Reshaping a nanobody against a TraR/DksA family regulator

The target is a TraR/DksA family transcriptional regulator from Pseudonocardia, or possibly one domain of it: MPVTTHRPPPQRPGRRPGRRPGRREPDPPQLAGLRAALQAERRFRVEQLAVPPSAAVDPDGTALAEVRAAVLDGARRALTDIDDALAAMRQGRYTRCRGCAGPIPWVLLQAIPRTRLCPACQATAVDDAR

The starting binder is a 120-residue nanobody, numbered sequentially along its chain: QVQLQESGGGLVQAGGSLRLSCAASGSISSIVAMGWYRQAPGKQRELVAAITGSDVAEYANSVKGRFTISRDNAANTVYLQMNSLKPEDTAVYYCNVFDLDGGRNYSAYWGQGTQVTVSS

Modelled complex:
């Protein structure tokens, strides 16, 4: 890599806002890694939803069926968030909370790449067994 | 169910230091992110610092260089070392934890908050 000195934290002796270290947005390599993580999780969720229903006898039937339905609901909700996150990356809005339009912490995006809400908005949505 | 216990808040003079602790207990699967938020009266809750399980940390610009977040993975505990405290740091500080289960579903938990008051 040639030294692209112009880009790494403004090599220009500018006194413009660009000099302030505000890392609220992932740089392109970080975005590529997050996109790869989202696509890997997307594949997992698609495979999770593709598992055929068991034909085996279930002596407690109702309880196992409810657990499976909850798991599949979680997979569908995750897949919805993954697809929204991928669309948000294409649209330049990935780091913005869907609830308040404020920033989603970078640490949270790195830990849970499909996150679409900042923690404050997530707290208000916590009862949304949605 | 994960329970969070915060400690370490209190009253301190400007220029002083405090160390907050937040211990997570209960049915923990895998804590992937922990952090501290604060809320002053009449203001929205705002990020102070957050840290991943791999120790990647992020800070609000207003606390960078003065506050340090760290974690003890064995104890499921996150700390916030607050140095050079200013009156504008006065707020209720909340711990926040994200736990990721084996199905790759996450749950967010909040502490009840601990008051930090910085006098002039």
């Amino acid at each position: 890599m040639p030294v692209t000195t112009h880009r790494p934290p403004p090599q220009r002796p500018g006194r413009r806002p660009g000099r302030r270290p505000g890392r609220r947005e992932p740089d392109p390599p970080q975005l590529a890694g997050l996109r790869a993580a989202l696509q890997a999780e997307r594949r997992f969720r698609v495979e999770q939803l593709a598992v055929p229903p068991s034909a085996a006898v279930d002596p407690d039937g109702t309880a196992l069926a409810e657990v499976r339905a909850a798991v599949l609901d979680g997979a569908r909700r995750a897949l919805t968030d993954i697809d929204d996150a991928l669309a948000a990356m294409r649209q330049g809005r990935y780091t913005r909370c869907r609830g308040c339009a404020g920033p989603i912490p970078w640490v949270l995006l790195q830990a849970i790449p499909r996150t679409r809400l900042c923690p404050a908005c997530q707290a208000t949505a916590v009862d949304d067994a949605r | 169910q994960v329970q969070l216990q915060e400690s370490g808040g209190g009253l301190v003079q400007a220029g002083g230091s405090l160390r907050l602790s937040c211990a997570a207990s209960g049915s923990i699967s895998s804590i992937v992110a922990m952090g501290w938020y604060r809320q002053a009266p009449g203001k929205q809750r705002e990020l102070v610092a957050a840290i991943t399980g791999s120790d990647v940390a992020e800070y609000a610009n207003s606390v960078k260089g003065r506050f340090t977040i760290s974690r003890d993975n064995a104890a499921n505990t996150v700390y916030l070392q607050m140095n050079s405290l200013k009156p504008e740091d006065t707020a209720v500080y909340y711990c926040n934890v994200f736990d990721l289960d084996g199905g790759r579903n996450y749950s967010a938990y909040w502490g009840q908050g601990t008051q930090v008051t910085v006098s002039s």

The site combines a largely hydrophobic stretch of the target (P105, W106, V107, L108, A111, I112), a helical patch at P119, Q122 and A123, and a more charged area around F44, R45 and R114. The binder's CDR1 and CDR2 meet the first, framework Y37 and W110 rest on the second, and CDR3 reaches all three.

Every structure here, and every gain, loss or draw, is a computational estimate and not a measurement. Each step mutates the incumbent, the best binder so far, and is compared with it.

The first step combines G103D, R104D and N105S in CDR3 and scores far below the starting design. No reliable pose emerges. Originally, the backbone of G103 and R104 hydrogen-bonds to target R45, while R104 also bonds to target R114 and lies against target F44. Aspartates might seem suited to those arginines, but they cannot reproduce the long side chain of R104. The three mutations cannot be judged separately here.

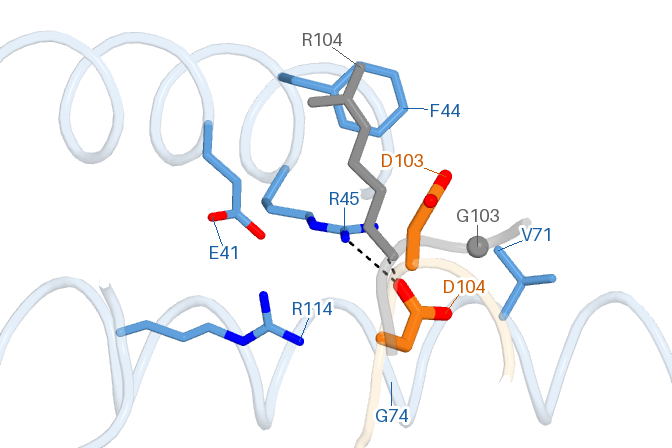
R104D and G103D near target F44, R45 and R114, with old side chains in gray, new ones in orange and target residues in blue. The close-ups each come from a single predicted structure, whose polar contacts are dashed; the text follows the consensus of the predictions, so the two can differ.

V32L, in CDR1, is predicted to be severely damaging. The valine sits against target A111 and I112, and with leucine the complex has no dependable pose. Both side chains are hydrophobic, so the likely problem is leucine's extra length or different branching.

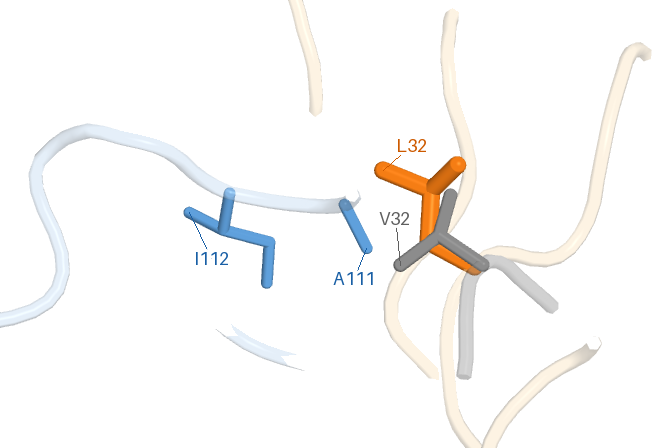
V32L beside target A111 and I112.

Next comes F98S in CDR3, which scores below the incumbent. The phenylalanine ring lies among target L108, I112, P119 and Q122, whereas serine only grazes L108 and P119. The binder shifts, and Y106 finds new hydrogen bonds to target L117 and Q122, but R104 leaves target F44 and G103 loses its bond to target R45. The ring probably fills a space that helps set the whole pose.

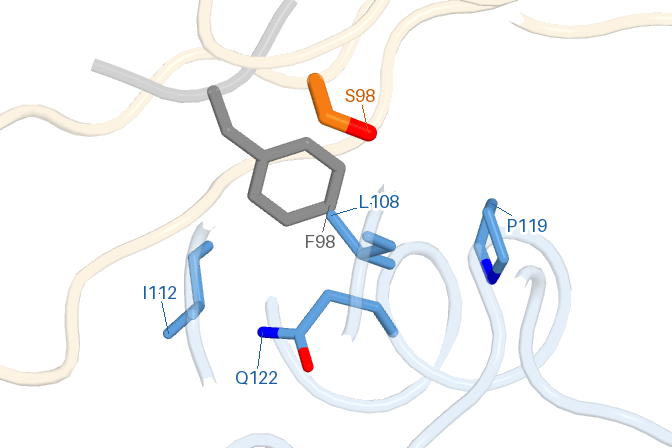
F98S among target L108, I112, P119 and Q122.

T52R, in CDR2, is predicted to be advantageous. Threonine touches only target V107. Arginine keeps that contact, extends along target Q110 and A111, and hydrogen-bonds to Q110. Its aliphatic stem and polar tip seem well matched to a spot where hydrophobic surface meets a glutamine. R52 joins the incumbent.

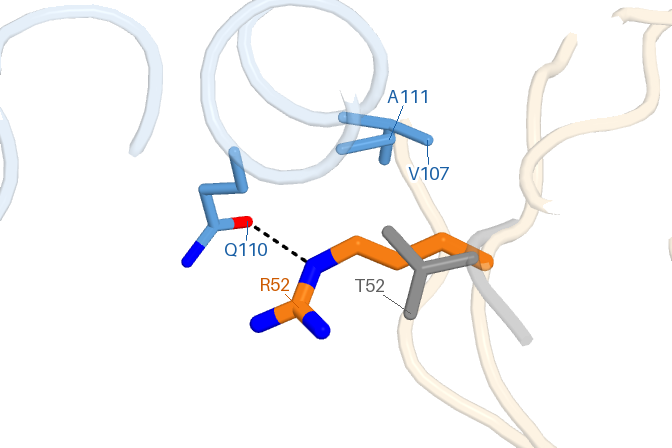
T52R with target V107, Q110 and A111.

A33L, in CDR1, is predicted to be tolerated, scoring about level. Alanine hardly reaches target V107 and A111, while leucine settles against target V107 and L108. The binder's A50 and R52 lose their hold on V107, however, so the new packing may simply replace the old. The incumbent keeps its alanine.

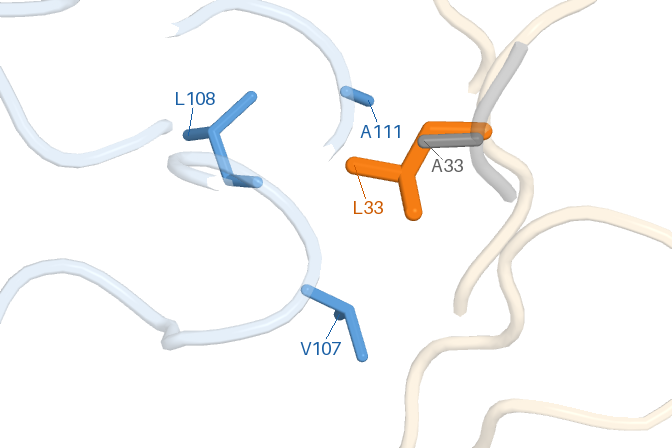
A33L near target V107, L108 and A111.

With N105E, the design scores far below the incumbent. Since R52 arrived, the binder's N105 has been hydrogen-bonding to target R45. Glutamate loses that bond and merely brushes target G74 and R114, and the pose moves. An opposite charge near arginines is no guarantee of a salt bridge, and the shorter amide probably has the better geometry.

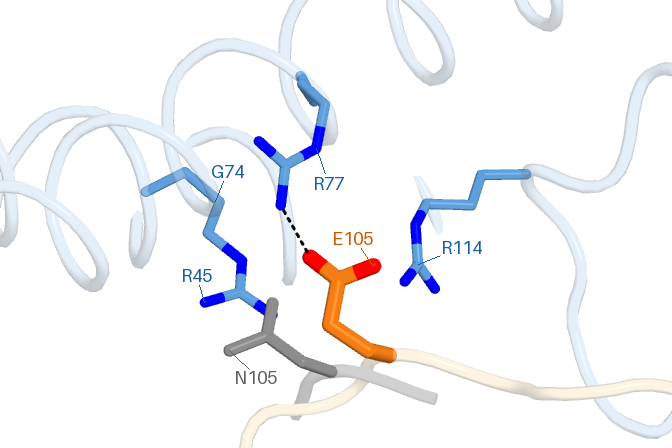
N105E near target R45, G74, R77 and R114.

The combination of R52T, E58S and R104L is predicted to be highly damaging, and yields no credible pose. It gives up the bond from R52 to target Q110, replaces the CDR2 glutamate that bonds to the backbone of target W106 and V107, and swaps the arginine lying on target F44. Any of these could contribute.

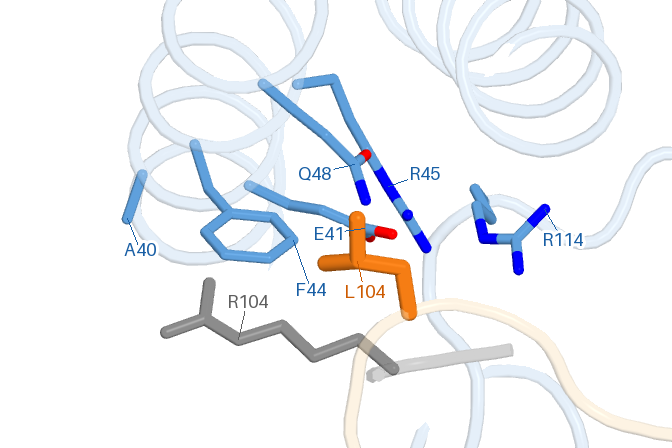
R104L near target F44, R45 and R114, with the variant laid onto the earlier design's pose.

A108Q, in CDR3, also lands far below the incumbent. The alanine only skims target Q122, yet glutamine leaves the complex without a trustworthy pose. So light a contact does not explain the result, though there may be little room for a longer side chain.

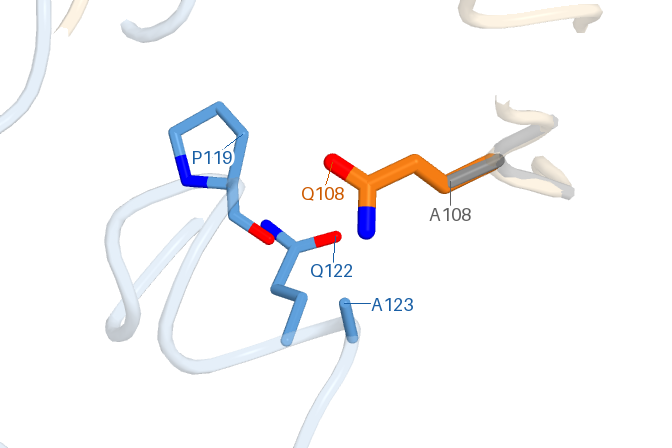
A108Q near target P119, Q122 and A123, with the variant laid onto the earlier design's pose.

Together, R52Q, Y59H and N105I are predicted to do heavy damage. Again no pose can be trusted. The CDR2 residue Y59 has no lasting target contact, but R52 and N105 bond to target Q110 and R45, respectively. Glutamine has less reach than arginine, and isoleucine's side chain cannot hydrogen-bond. Either is a plausible cause, though neither is isolated.

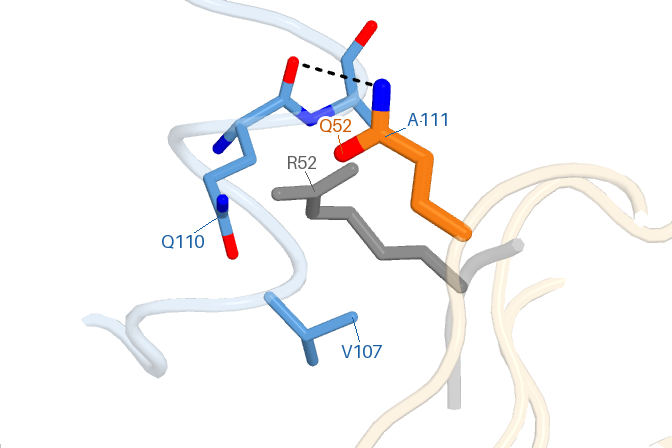
R52Q with target V107, Q110 and A111.

V32W scores far below the incumbent. The valine's packing on target A111 and I112 gives way to an unresolved pose. With leucine and tryptophan both faring badly, this position looks like a snug fit for a small hydrophobic residue.

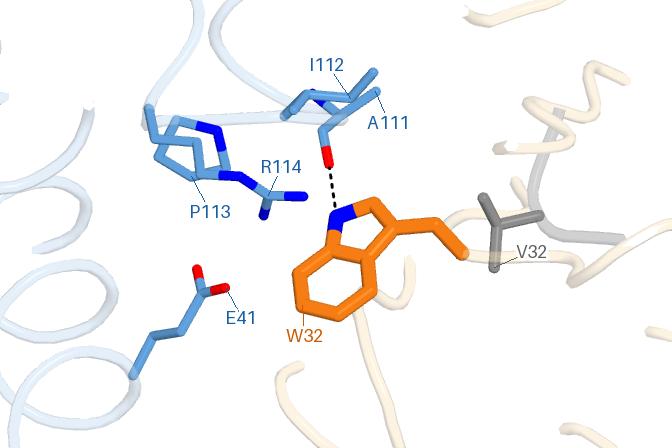
V32W near target A111, I112, P113 and R114.

R104K is predicted to be strongly damaging. Lysine preserves the charge and the backbone bond to target R114, but loses the packing on target F44 and the backbone bond to target R45. Elsewhere, Y106 gains contacts with target T115 and Q122, while R52 loses its bond to target Q110 and F98 slips off target I112. Charge alone appears insufficient, perhaps because arginine's flat guanidinium suits an aromatic neighbor.

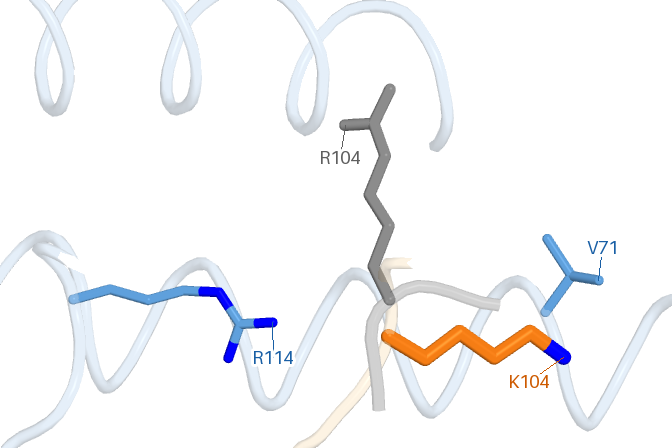
R104K near target V71 and R114, with the old binder laid onto the new pose.

For R104G, too, the outcome is far below the incumbent. As with lysine, the backbone bond to target R114 survives while the contacts with target F44 and R45 disappear. This suggests that the arginine side chain positions the loop for its backbone bond to R45.

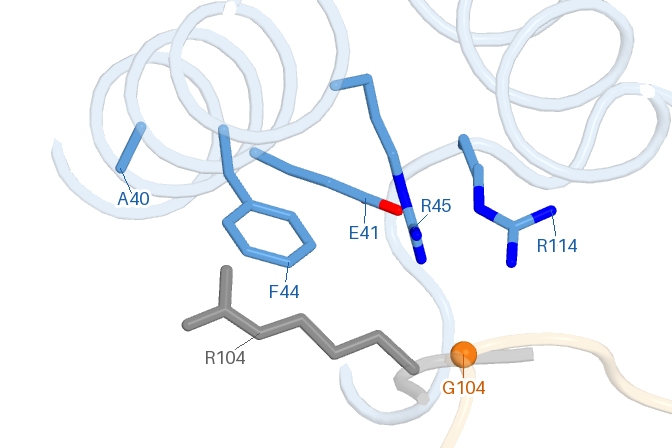
R104G near target F44, R45 and R114.

Y106P, in CDR3, scores above the incumbent. Tyrosine rests on target I112 and R114, and proline retains only I112, so added contact cannot account for the gain. Proline restricts the backbone and may hold the loop in a shape that suits the site. P106 is carried forward alongside R52.

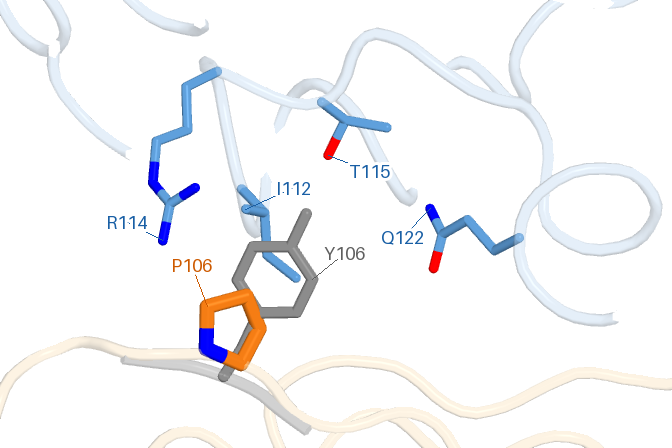
Y106P near target I112, R114, T115 and Q122.

On this new background, A108Q is again predicted to be very damaging. This time there is a pose to inspect. Where alanine skimmed target Q122, glutamine presses on target P119, while R52 loses target V107 and G103 loses its bond to target R45. The larger residue may be nudging the binder out of register.

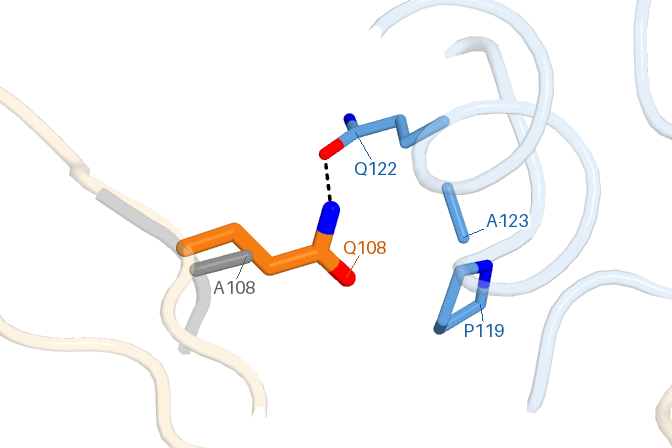
A108Q beside target P119, Q122 and A123.

A step with V56L, F98N and N105Q scores far below the incumbent and has no convincing pose. V56, in CDR2, was only lightly touching target V107 and Q110. The other two mutations remove the ring from the target's L108, I112 and P119 patch and lengthen the amide that bonds to target R45. Both resemble earlier unfavorable mutations, but their shares are unknown.

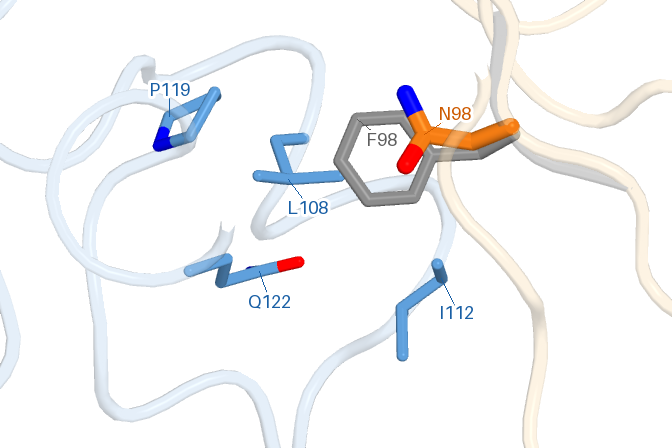
F98N among target L108, I112, P119 and Q122, with the variant laid onto the earlier design's pose.

A33L, F98Y and G103L together are predicted to be advantageous. L33 again packs against target V107 and L108 as A50 and R52 let go of V107. Y98 keeps a ring on target L108, I112 and P119, though it no longer rests on Q122. L103 preserves glycine's backbone bond to target R45. A33L alone was neutral on an earlier background and the others are untested singly, so the credit belongs to the set. All three enter the incumbent.

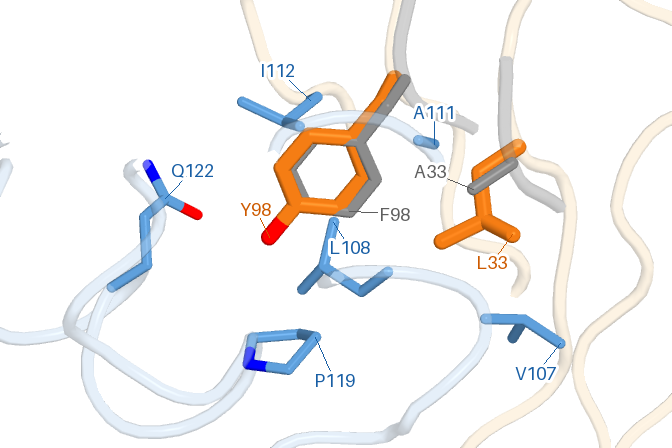
F98Y and A33L with target V107, L108, A111, I112, P119 and Q122.

P106L scores far below that incumbent. Proline by now contacts target R114 as well as I112. Leucine keeps only I112, and the neighboring N105 loses its bond to target R45. Since proline outscores both tyrosine and leucine, its backbone constraint probably matters more than hydrophobic bulk.

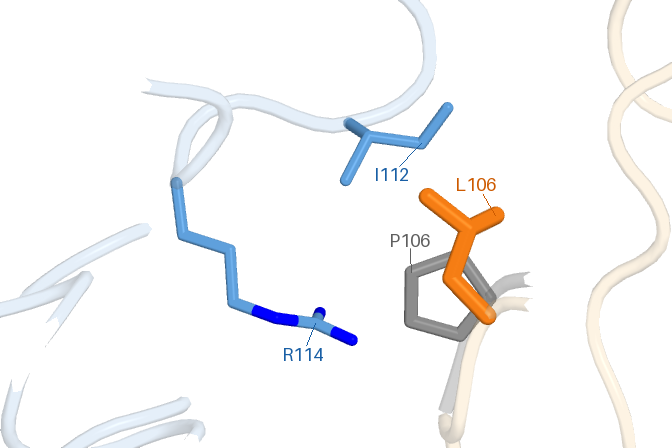
P106L beside target I112 and R114.

The best design overall carries A33L, T52R, F98Y, G103L and Y106P. It scores far above the start, and its interface is predicted with confidence: QVQLQESGGGLVQAGGSLRLSCAASGSISSIVLMGWYRQAPGKQRELVAAIRGSDVAEYANSVKGRFTISRDNAANTVYLQMNSLKPEDTAVYYCNVYDLDGLRNPSAYWGQGTQVTVSS

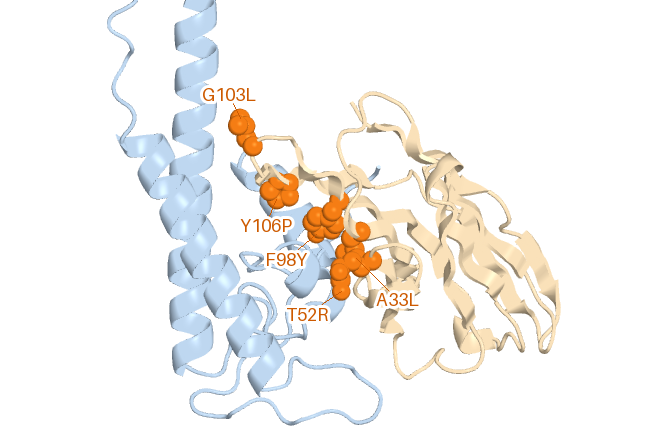
The whole final complex, with the target in pale blue, the binder in pale orange and side chains that differ from the start as orange spheres.

Against the target's hydrophobic stretch, the predictions favor a small valine at binder position 32 on target A111 and I112, and an aromatic ring at 98 across target L108, I112 and P119. Arginine is favored at 52, where it reaches target Q110. E58 bonds to the backbone of target W106 and V107, while framework L47 covers target P105 and Y37 and W110 cover target P119, although none of these four is tested alone. Leucines at 33 and 103 fit as part of the improved set.

Around target F44, R45 and R114, the predictions favor a precisely shaped CDR3, with arginine at 104, asparagine at 105, proline at 106 and a small residue at 108. They argue against enlarging V32 or A108, stripping the ring from 98, treating lysine as a stand-in for R104, or adding acidic residues merely because the target has arginines nearby.